# Tuning an antibody against a TFIIB-type zinc ribbon protein

The target is a TFIIB-type zinc ribbon-containing protein from Methanomicrobia: MEEDFSIEPDEKMIKVCPVCGNSDLYYEAGGYMGMVYHCKNCGYIGSLVVEANEEMIKKIKEDYRSEKDKKNE

The starting antibody Fv, with heavy (HC) and light (LC) chains each numbered sequentially: VH: QVQLVQSGAEVKKPGASVKVSCKASGYTFTRLIFNWVRQAPGQGLEWIGWIFALIGRAKYNEKFKGRVTMTRDTSISTAYMELSRLRSDDTAVYYCATFPVSVNNQEQYWGQGTLVTVSS VL: DIQMTQSPSSLSASVGDRVTITCKASQNVFRFLAWFQQKPGKAPKALIYSATSLSSGVPSRFSGSGSGTDFTLTISSLQPEDFATYYCQQSDGQRLTFGQGTKLEIK

Here is the predicted structure of the unmutated complex.
Amino acid sequence: MEEDFSIEPDEKMIKVCPVCGNSDLYYEAGGYMGMVYHCKNCGYIGSLVVEANEEMIKKIKEDYRSEKDKKNE
Amino acid sequence: QVQLVQSGAEVKKPGASVKVSCKASGYTFTRLIFNWVRQAPGQGLEWIGWIFALIGRAKYNEKFKGRVTMTRDTSISTAYMELSRLRSDDTAVYYCATFPVSVNNQEQYWGQGTLVTVSS
Amino acid sequence: DIQMTQSPSSLSASVGDRVTITCKASQNVFRFLAWFQQKPGKAPKALIYSATSLSSGVPSRFSGSGSGTDFTLTISSLQPEDFATYYCQQSDGQRLTFGQGTKLEIK
Repeated sequence: MEEDFSIEPDEKMIKVCPVCGNSDLYYEAGGYMGMVYHCKNCGYIGSLVVEANEEMIKKIKEDYRSEKDKKNE
Repeated sequence: QVQLVQSGAEVKKPGASVKVSCKASGYTFTRLIFNWVRQAPGQGLEWIGWIFALIGRAKYNEKFKGRVTMTRDTSISTAYMELSRLRSDDTAVYYCATFPVSVNNQEQYWGQGTLVTVSS
Repeated sequence: DIQMTQSPSSLSASVGDRVTITCKASQNVFRFLAWFQQKPGKAPKALIYSATSLSSGVPSRFSGSGSGTDFTLTISSLQPEDFATYYCQQSDGQRLTFGQGTKLEIK
């Protein structure tokens, strides 16, 4: 299991889960370019992560919360 | 069931630009990743790039560096791919293909293709 | 760059045959592999996603197996409408890579 990755402040872009917007990701490095990311928040497992600034992250999180609320009703 | 409908065939001269559209229905547009792929006559499939509809972030194949732009308009559920400085070897069928951003479902759907012909 | 190599490049088979097409990745792609069918003049049609998951509306005679670097598409009982070129595809979060295709001819 990987540690939480650190956020580089230079461009205000960080890697987040495309499903829920959470940055609490860890990855399984395969020794090559093949990475599998696991989102600790929503359970997403995939090779795709999104580099996003604060406003983009907020939008992903709002979209996720909206979708989750619909399904729980 | 996601359905993708692309804009019609285009004939362009070298040096021009083309913008292909891909309208999605049957799924939440903002939860889709759109890939653009082309196929030259008699050739295999070549990836151009992808765009995440929700936030507009895109990733491009280095081969198309500086010539491709992907955008979307969420109000009409439409993704776009624009290729500039066209050459005769850009003649191909251009496809959009999409899959949902979800925990488990990565099922892919393809548009019907858009023939772009680049000739003098 | 991940290279995807399909085998065979082409094959001929009879209606009712069991057909197997393989796809090898140059690096571990885990389960992020898809299979597509393309008939002449038509768009690719999704068959399998995530290595083993059958896409909606695809007949159950199609199945996918494998993980890591070695993947297989199987058609359990070949039908006349299965004449097509088949492609595998991987995603590594940076780009998509397609195999070169396998042309299936039906006798």

Every structure and every verdict on binding here comes from computation, not from experiment.

## 1. HC Ile33→Thr and HC Phe52→Ala

We begin with the starting design as the parent. HC Ile33, in CDR-H1, rests against the target's Leu48, while HC Phe52, in CDR-H2, meets target Pro18, Val50 and Ile60.

The mutant is a far poorer predicted binder, and we keep the parent. No reliable bound arrangement emerges. Both replacements remove hydrophobic bulk, which probably leaves this nonpolar surface poorly covered, though we cannot divide the blame.

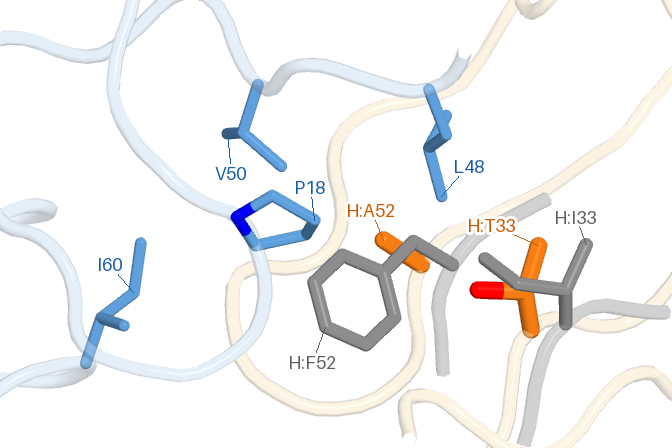
HC Phe52→Ala and HC Ile33→Thr near target Pro18, Leu48, Val50 and Ile60, with old side chains gray, new ones orange and target residues blue. These views use one predicted model apiece and draw its polar contacts as dashes; only those that persist from model to model count as bonds in the text.

## 2. LC Gln27→Met and LC Phe30→Trp

Now to CDR-L1, where Gln27 grazes the target's Met33 and Phe30 lies against its Gly34 and Val36.

Predicted binding is essentially unchanged, so the parent stays. LC Met27 finds no lasting partner, and LC Trp30 covers target Met33 and Val36. The larger ring seems simply to trade one contact for another.

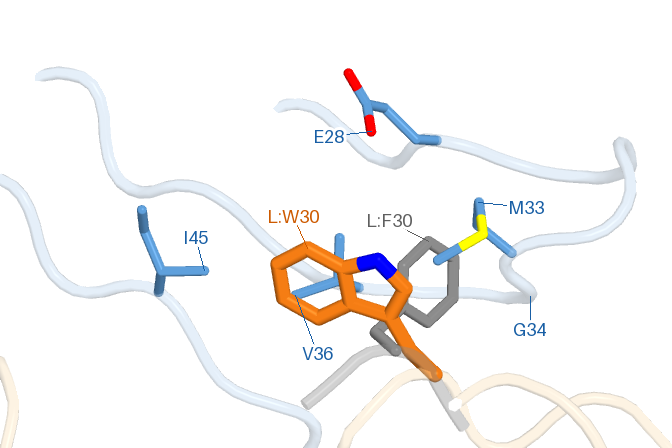
LC Phe30→Trp beside target Met33, Gly34 and Val36.

## 3. HC Arg31→Ser and HC Ile55→Leu

HC Arg31, in CDR-H1, leans on target Val19, hydrogen-bonds to its backbone and forms a salt bridge with target Asp63. HC Ile55, in CDR-H2, touches Met56 and Ile60 of a target helix.

We get a comparable predicted binder and stay with the parent. HC Ser31 only brushes Asp63, but HC Leu55 adds target Phe5 and Lys59 to the isoleucine's partners. That wider reach may offset the missing arginine, although HC Phe52 and Val103 also shed contacts.

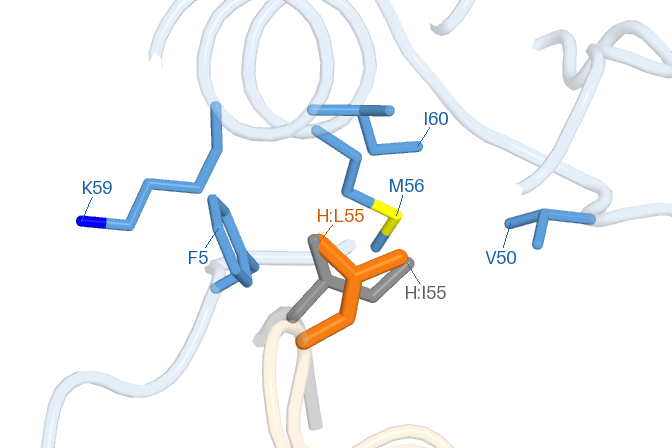
HC Ile55→Leu among target Phe5, Met56, Lys59 and Ile60.

## 4. HC Ile33→Leu and HC Phe52→Tyr

We return to HC Ile33, on target Leu48, and HC Phe52, on target Pro18, Val50 and Ile60.

This mutant is a better predicted binder and becomes the parent. HC Leu33 preserves the Leu48 contact. HC Tyr52 gives up Ile60, keeps Pro18 and Val50, and hydrogen-bonds to the Pro18 backbone. A hydroxyl that satisfies a backbone carbonyl while the ring stays packed is an appealing explanation, but the leucine may contribute too.

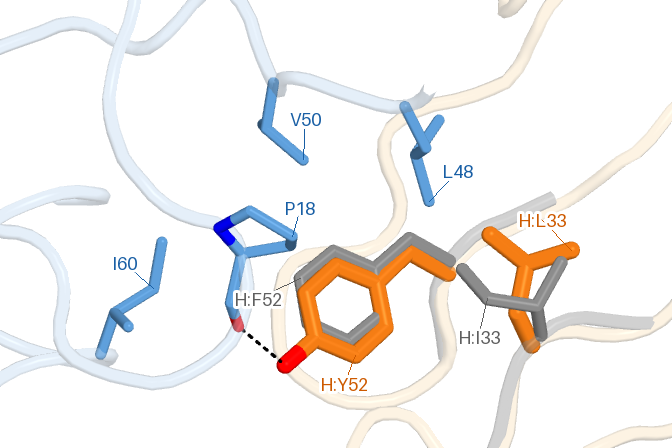
HC Phe52→Tyr and HC Ile33→Leu with target Pro18, Leu48, Val50 and Ile60.

## 5. HC Arg31→Met and LC Phe30→Tyr

HC Arg31 still links target Val19 and Asp63. In this parent, LC Phe30 spreads over target Glu28, Gly30, Met35 and Val36.

The result is a poorer predicted binder, which we set aside. HC Met31 merely skims target Asp63 and Glu67, and LC Tyr30 shifts to target Met33, Gly34 and Met35. LC Ser91 also loses a backbone hydrogen bond to target Ser47. Methionine cannot reproduce arginine's polar bonds, a likely cost, but the shifted ring could matter as well.

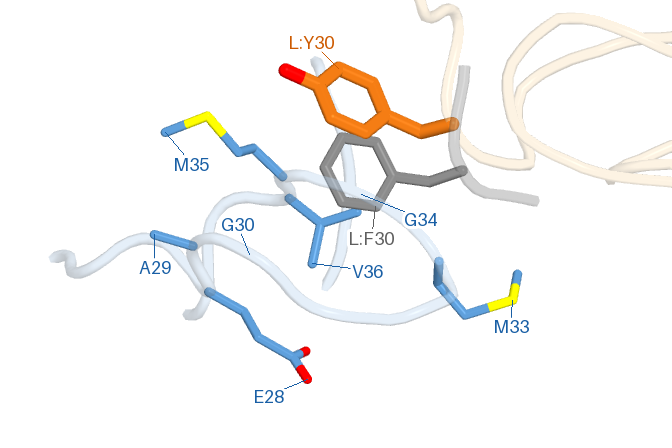
LC Phe30→Tyr near target Glu28, Gly30, Met33, Gly34, Met35 and Val36.

## 6. HC Arg31→Met and HC Trp50→Met

Here the same replacement of HC Arg31, the partner of target Val19 and Asp63, comes with one at HC Trp50, whose ring sits on target Leu48 from CDR-H2.

We end up with a much poorer predicted binder, and the parent stands. The complex cannot be modelled with confidence. Since the previous mutant also carried HC Met31 and suffered less, suspicion falls on the missing tryptophan.

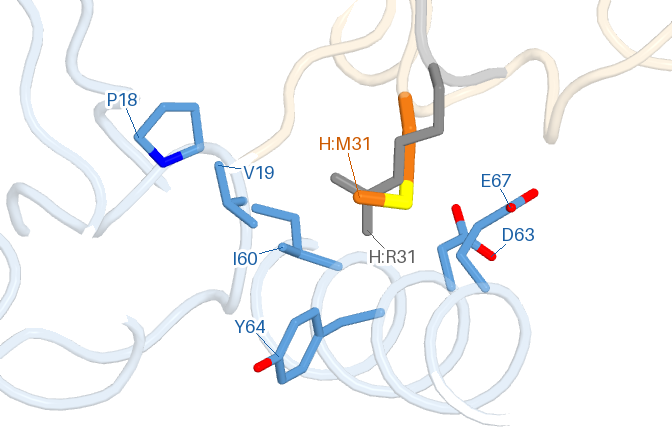
HC Arg31→Met near target Pro18, Val19, Asp63 and Glu67.

## 7. HC Val101→Thr and LC Gly93→Asp

HC Val101, in CDR-H3, nestles against target Pro18 and Val19. LC Gly93, in CDR-L3, uses its backbone to hydrogen-bond with target Ser47.

Together these give a far poorer predicted binder, so neither is kept. HC Thr101 retains only Pro18, and LC Asp93 has no persistent contact. A hydroxyl may be unwelcome on that nonpolar patch, or the light-chain loop may need glycine's flexibility; this mutant cannot tell us which.

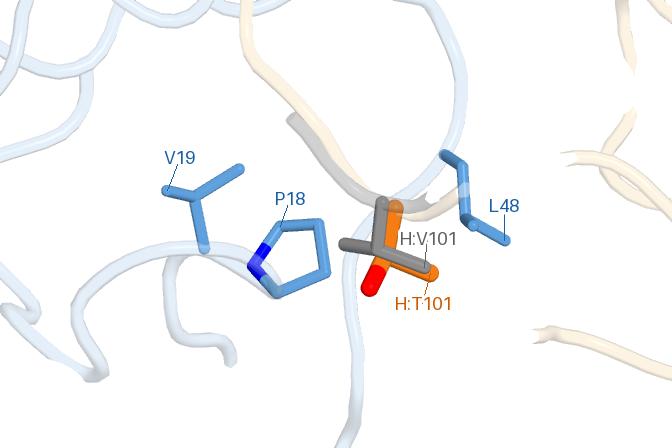
HC Val101→Thr beside target Pro18, Val19 and Leu48.

## 8. HC Thr30→Asn and HC Val103→Leu

HC Thr30, in CDR-H1, just reaches target Asp63. HC Val103, in CDR-H3, lies against Tyr44 on a target strand.

The pair makes a better predicted binder, and we adopt both. HC Asn30 remains marginal, whereas HC Leu103 touches target Val19 and Cys42 as well as Tyr44. The longer side chain plausibly fills this hydrophobic nook more fully, even as HC Val101 lets go of Val19 and HC Arg57 of target Ile7. Neither replacement is tested alone, however.

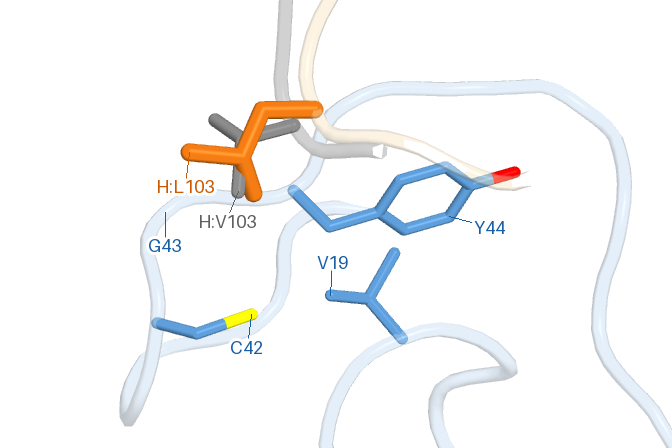
HC Val103→Leu among target Val19, Cys42, Gly43 and Tyr44.

## 9. HC Arg31→Tyr

By now HC Arg31 hydrogen-bonds to the backbones of both target Pro18 and Val19, alongside its Val19 packing and Asp63 salt bridge.

With tyrosine, the antibody is a poorer predicted binder, so arginine stays. HC Tyr31 lies against target Asp63 and Glu67 and bonds to the Asp63 backbone, leaving the Pro18–Val19 loop behind. New contacts elsewhere, including a salt bridge from HC Arg72 to target Asp4, do not compensate. Arginine's ability to tie loop and helix together seems useful, though the serine mutant suggests that it is not indispensable.

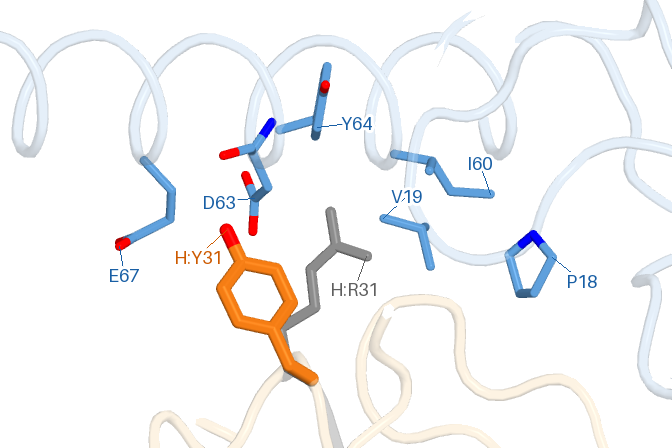
HC Arg31→Tyr with target Pro18, Val19, Asp63 and Glu67.

## 10. LC Asp92→Leu

LC Asp92, in CDR-L3, makes only glancing contact with target Ser47.

This single replacement yields a better predicted binder, our new parent. LC Leu92 settles onto target Gly34 and Met35. Further contacts appear between HC Ile55 and target Phe5, HC Val101 and target Leu48, and LC Gln27 and target Gly31. We have probably gained by exchanging an underused charge for a side chain that suits the nonpolar surface next door.

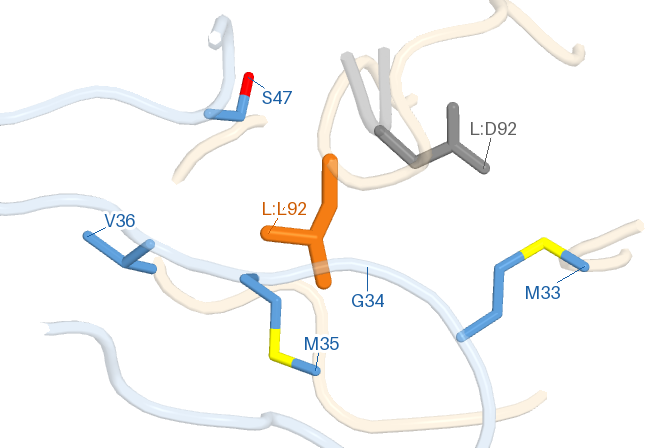
LC Asp92→Leu near target Gly34, Met35 and Ser47.

## 11. HC Trp50→Ile

Next we change only HC Trp50, the ring resting on target Leu48.

The mutant is a far poorer predicted binder and is dropped. HC Ile50 makes no stable contact with the target, and HC Val101 loses Leu48 too, amid other rearrangements. Isoleucine is hydrophobic but apparently cannot fill the space of an indole ring, which would also fit the earlier result with methionine.

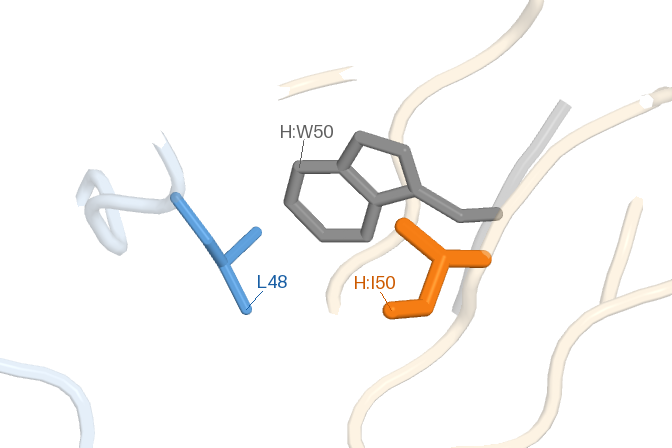
HC Trp50→Ile beside target Leu48.

## 12. HC Ser102→Asp and LC Arg31→Gly

HC Ser102, in CDR-H3, lightly touches target Val19 and Tyr44. LC Arg31, in CDR-L1, has no regular partner on the target.

As a predicted binder this mutant is about level with the parent, which we retain. Neither new residue holds a contact, and although HC Arg31 and Ile55 alter theirs, little comes of it. Both replaced positions appear peripheral.

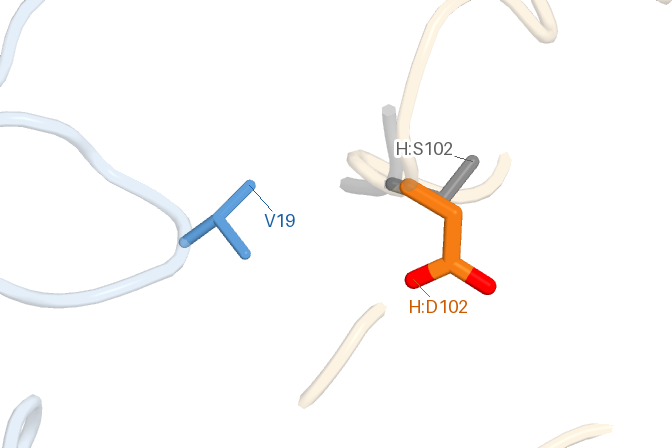
HC Ser102→Asp near target Val19.

## 13. HC Ile55→Thr and LC Leu92→Gln

HC Ile55 now spans target Phe5, Met56, Lys59 and Ile60, while LC Leu92 covers target Gly34 and Met35.

This one is a much poorer predicted binder, and we leave it behind. HC Thr55 keeps only Met56 and Ile60. LC Gln92 holds both of leucine's partners and adds a hydrogen bond to the Met35 backbone, yet neighbouring light-chain contacts with target Ala29, Gly31 and Met33 vanish. Making two hydrophobic sites more polar likely costs more than that bond returns.

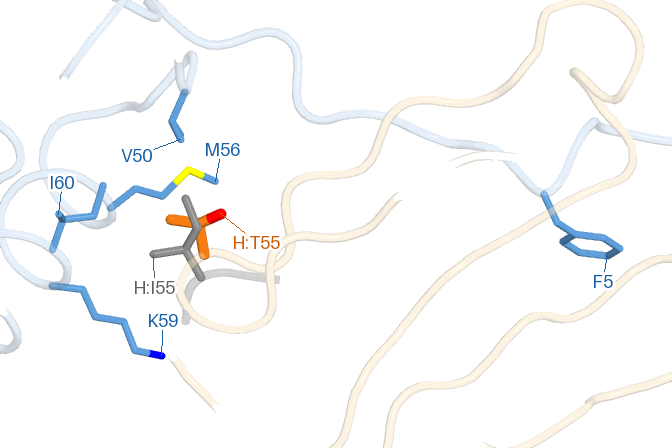
HC Ile55→Thr among target Phe5, Met56, Lys59 and Ile60.

## 14. LC Asn28→Ser

LC Asn28, in CDR-L1, sits against target Gly30.

The mutant is neither a better nor a poorer predicted binder, so we keep asparagine. LC Ser28 maintains the contact and adds a backbone-to-backbone hydrogen bond with Gly30. The contacts do not explain why that brings no benefit.

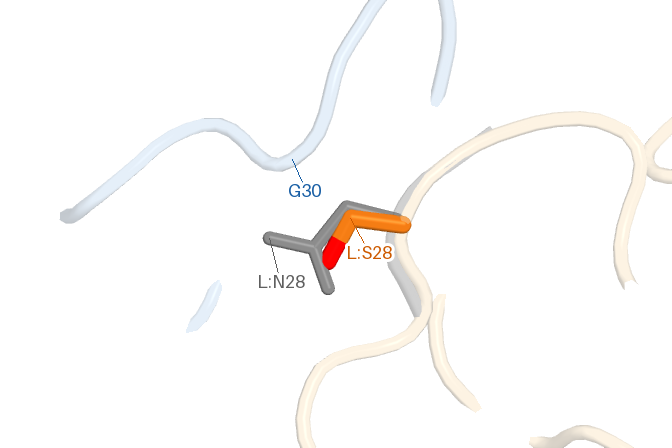
LC Asn28→Ser beside target Gly30.

## 15. LC Gln94→Gly

LC Gln94, in CDR-L3, hydrogen-bonds to the backbone of target Val49.

Predicted binding hardly moves, and the parent carries on. LC Gly94 loses the bond and only grazes target Ser47. That bond seems to be worth little, perhaps because water can take its place.

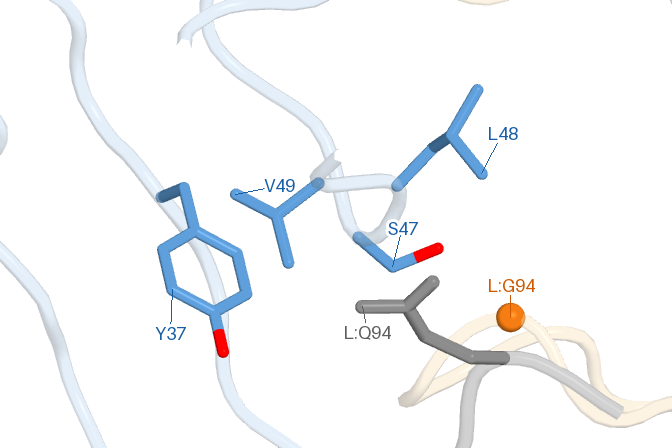
LC Gln94→Gly near target Ser47, Leu48 and Val49.

## 16. LC Leu92→Gln and LC Gln94→Thr

Both replacements fall in CDR-L3, where Leu92 lies on target Gly34 and Met35 and Gln94 bonds to the target's Val49 backbone.

What comes back is a poorer predicted binder, so the parent is unchanged. LC Gln92 again keeps both partners and bonds to the Met35 backbone, while LC Thr94 has no lasting contact. HC Ile55 loses target Phe5 and HC Val101 loses target Leu48, two contacts that arrived with LC Leu92. Because glycine was tolerated at LC 94, losing the leucine is the likelier cause, though threonine may carry its own penalty.

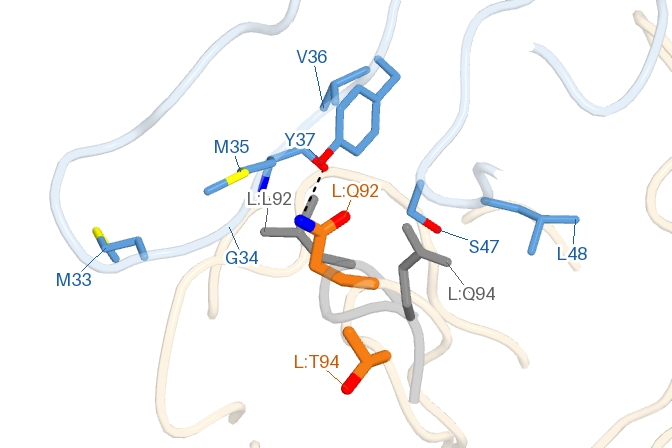
LC Leu92→Gln and LC Gln94→Thr with target Gly34, Met35, Ser47 and Leu48.

## 17. HC Leu103→Phe and LC Phe32→Leu

HC Leu103 fits among target Val19, Cys42 and Tyr44. LC Phe32, in CDR-L1, lies across target Val36, Gly46 and Ser47.

The exchange produces a far poorer predicted binder, and we keep the parent. HC Phe103 retains only Tyr44 for packing, despite a new backbone hydrogen bond with target Ile45. LC Leu32 reaches only Ser47, and light-chain contacts with target Gly31, Tyr32 and Met33 disappear. A ring may be too bulky at the first site and needed at the second, but we cannot separate the effects.

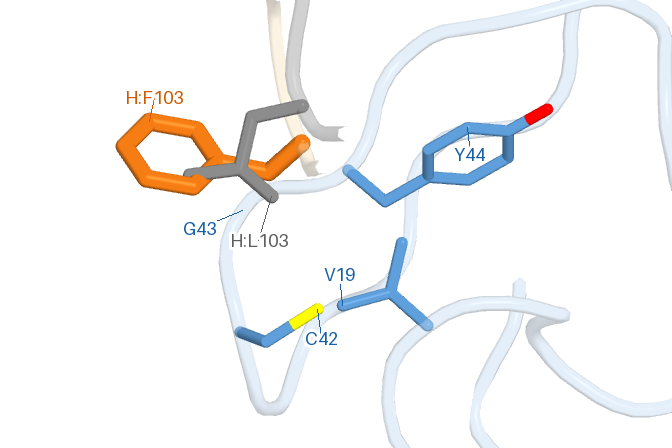
HC Leu103→Phe among target Val19, Cys42, Gly43 and Tyr44.

## What this target wants from a binder

The best design overall is mutant 10, carrying HC Thr30→Asn, Ile33→Leu, Phe52→Tyr and Val103→Leu, plus LC Asp92→Leu. It is a far better predicted binder than the starting antibody, with a confidently modelled interface.

Its sequence is: VH: QVQLVQSGAEVKKPGASVKVSCKASGYTFNRLLFNWVRQAPGQGLEWIGWIYALIGRAKYNEKFKGRVTMTRDTSISTAYMELSRLRSDDTAVYYCATFPVSLNNQEQYWGQGTLVTVSS VL: DIQMTQSPSSLSASVGDRVTITCKASQNVFRFLAWFQQKPGKAPKALIYSATSLSSGVPSRFSGSGSGTDFTLTISSLQPEDFATYYCQQSLGQRLTFGQGTKLEIK

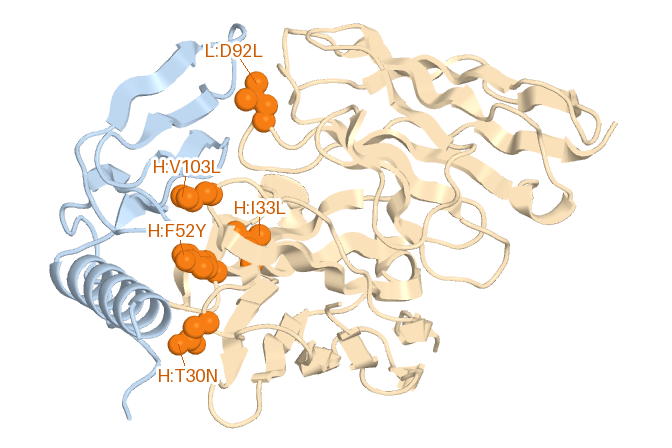
The whole final complex, with the target pale blue, the antibody pale orange and side chains that differ from the start as orange spheres.

The predictions favor well-fitted hydrophobic coverage. Target Leu48 wants the large ring of HC Trp50, supported by aliphatic residues at HC 33 and 101. Target Pro18 and Val50 suit an aromatic at HC 52, where tyrosine can also bond to the backbone. Leucine at HC 103 fits target Val19, Cys42 and Tyr44, and isoleucine or leucine at HC 55 suits the helix face around Met56 and Ile60. Among polar residues, HC Arg31 has the clearest support, joining the target's Pro18–Val19 backbone to Asp63.

On the light chain, the predictions favor leucine at 92 against target Gly34 and Met35, and keeping the rings at 30 and 32 over target Val36. LC 28, 31 and 94 and HC 102 appear more forgiving.

They argue against shrinking HC Trp50 and, with less certainty because those replacements came in pairs, against stripping the rings from HC 52 or LC 32, making the hydrophobic positions polar, putting a ring at HC 103 or replacing LC Gly93 with aspartate. Above all, avoid giving up packing for an extra hydrogen bond: several mutants here gain such a bond and are still poorer predicted binders.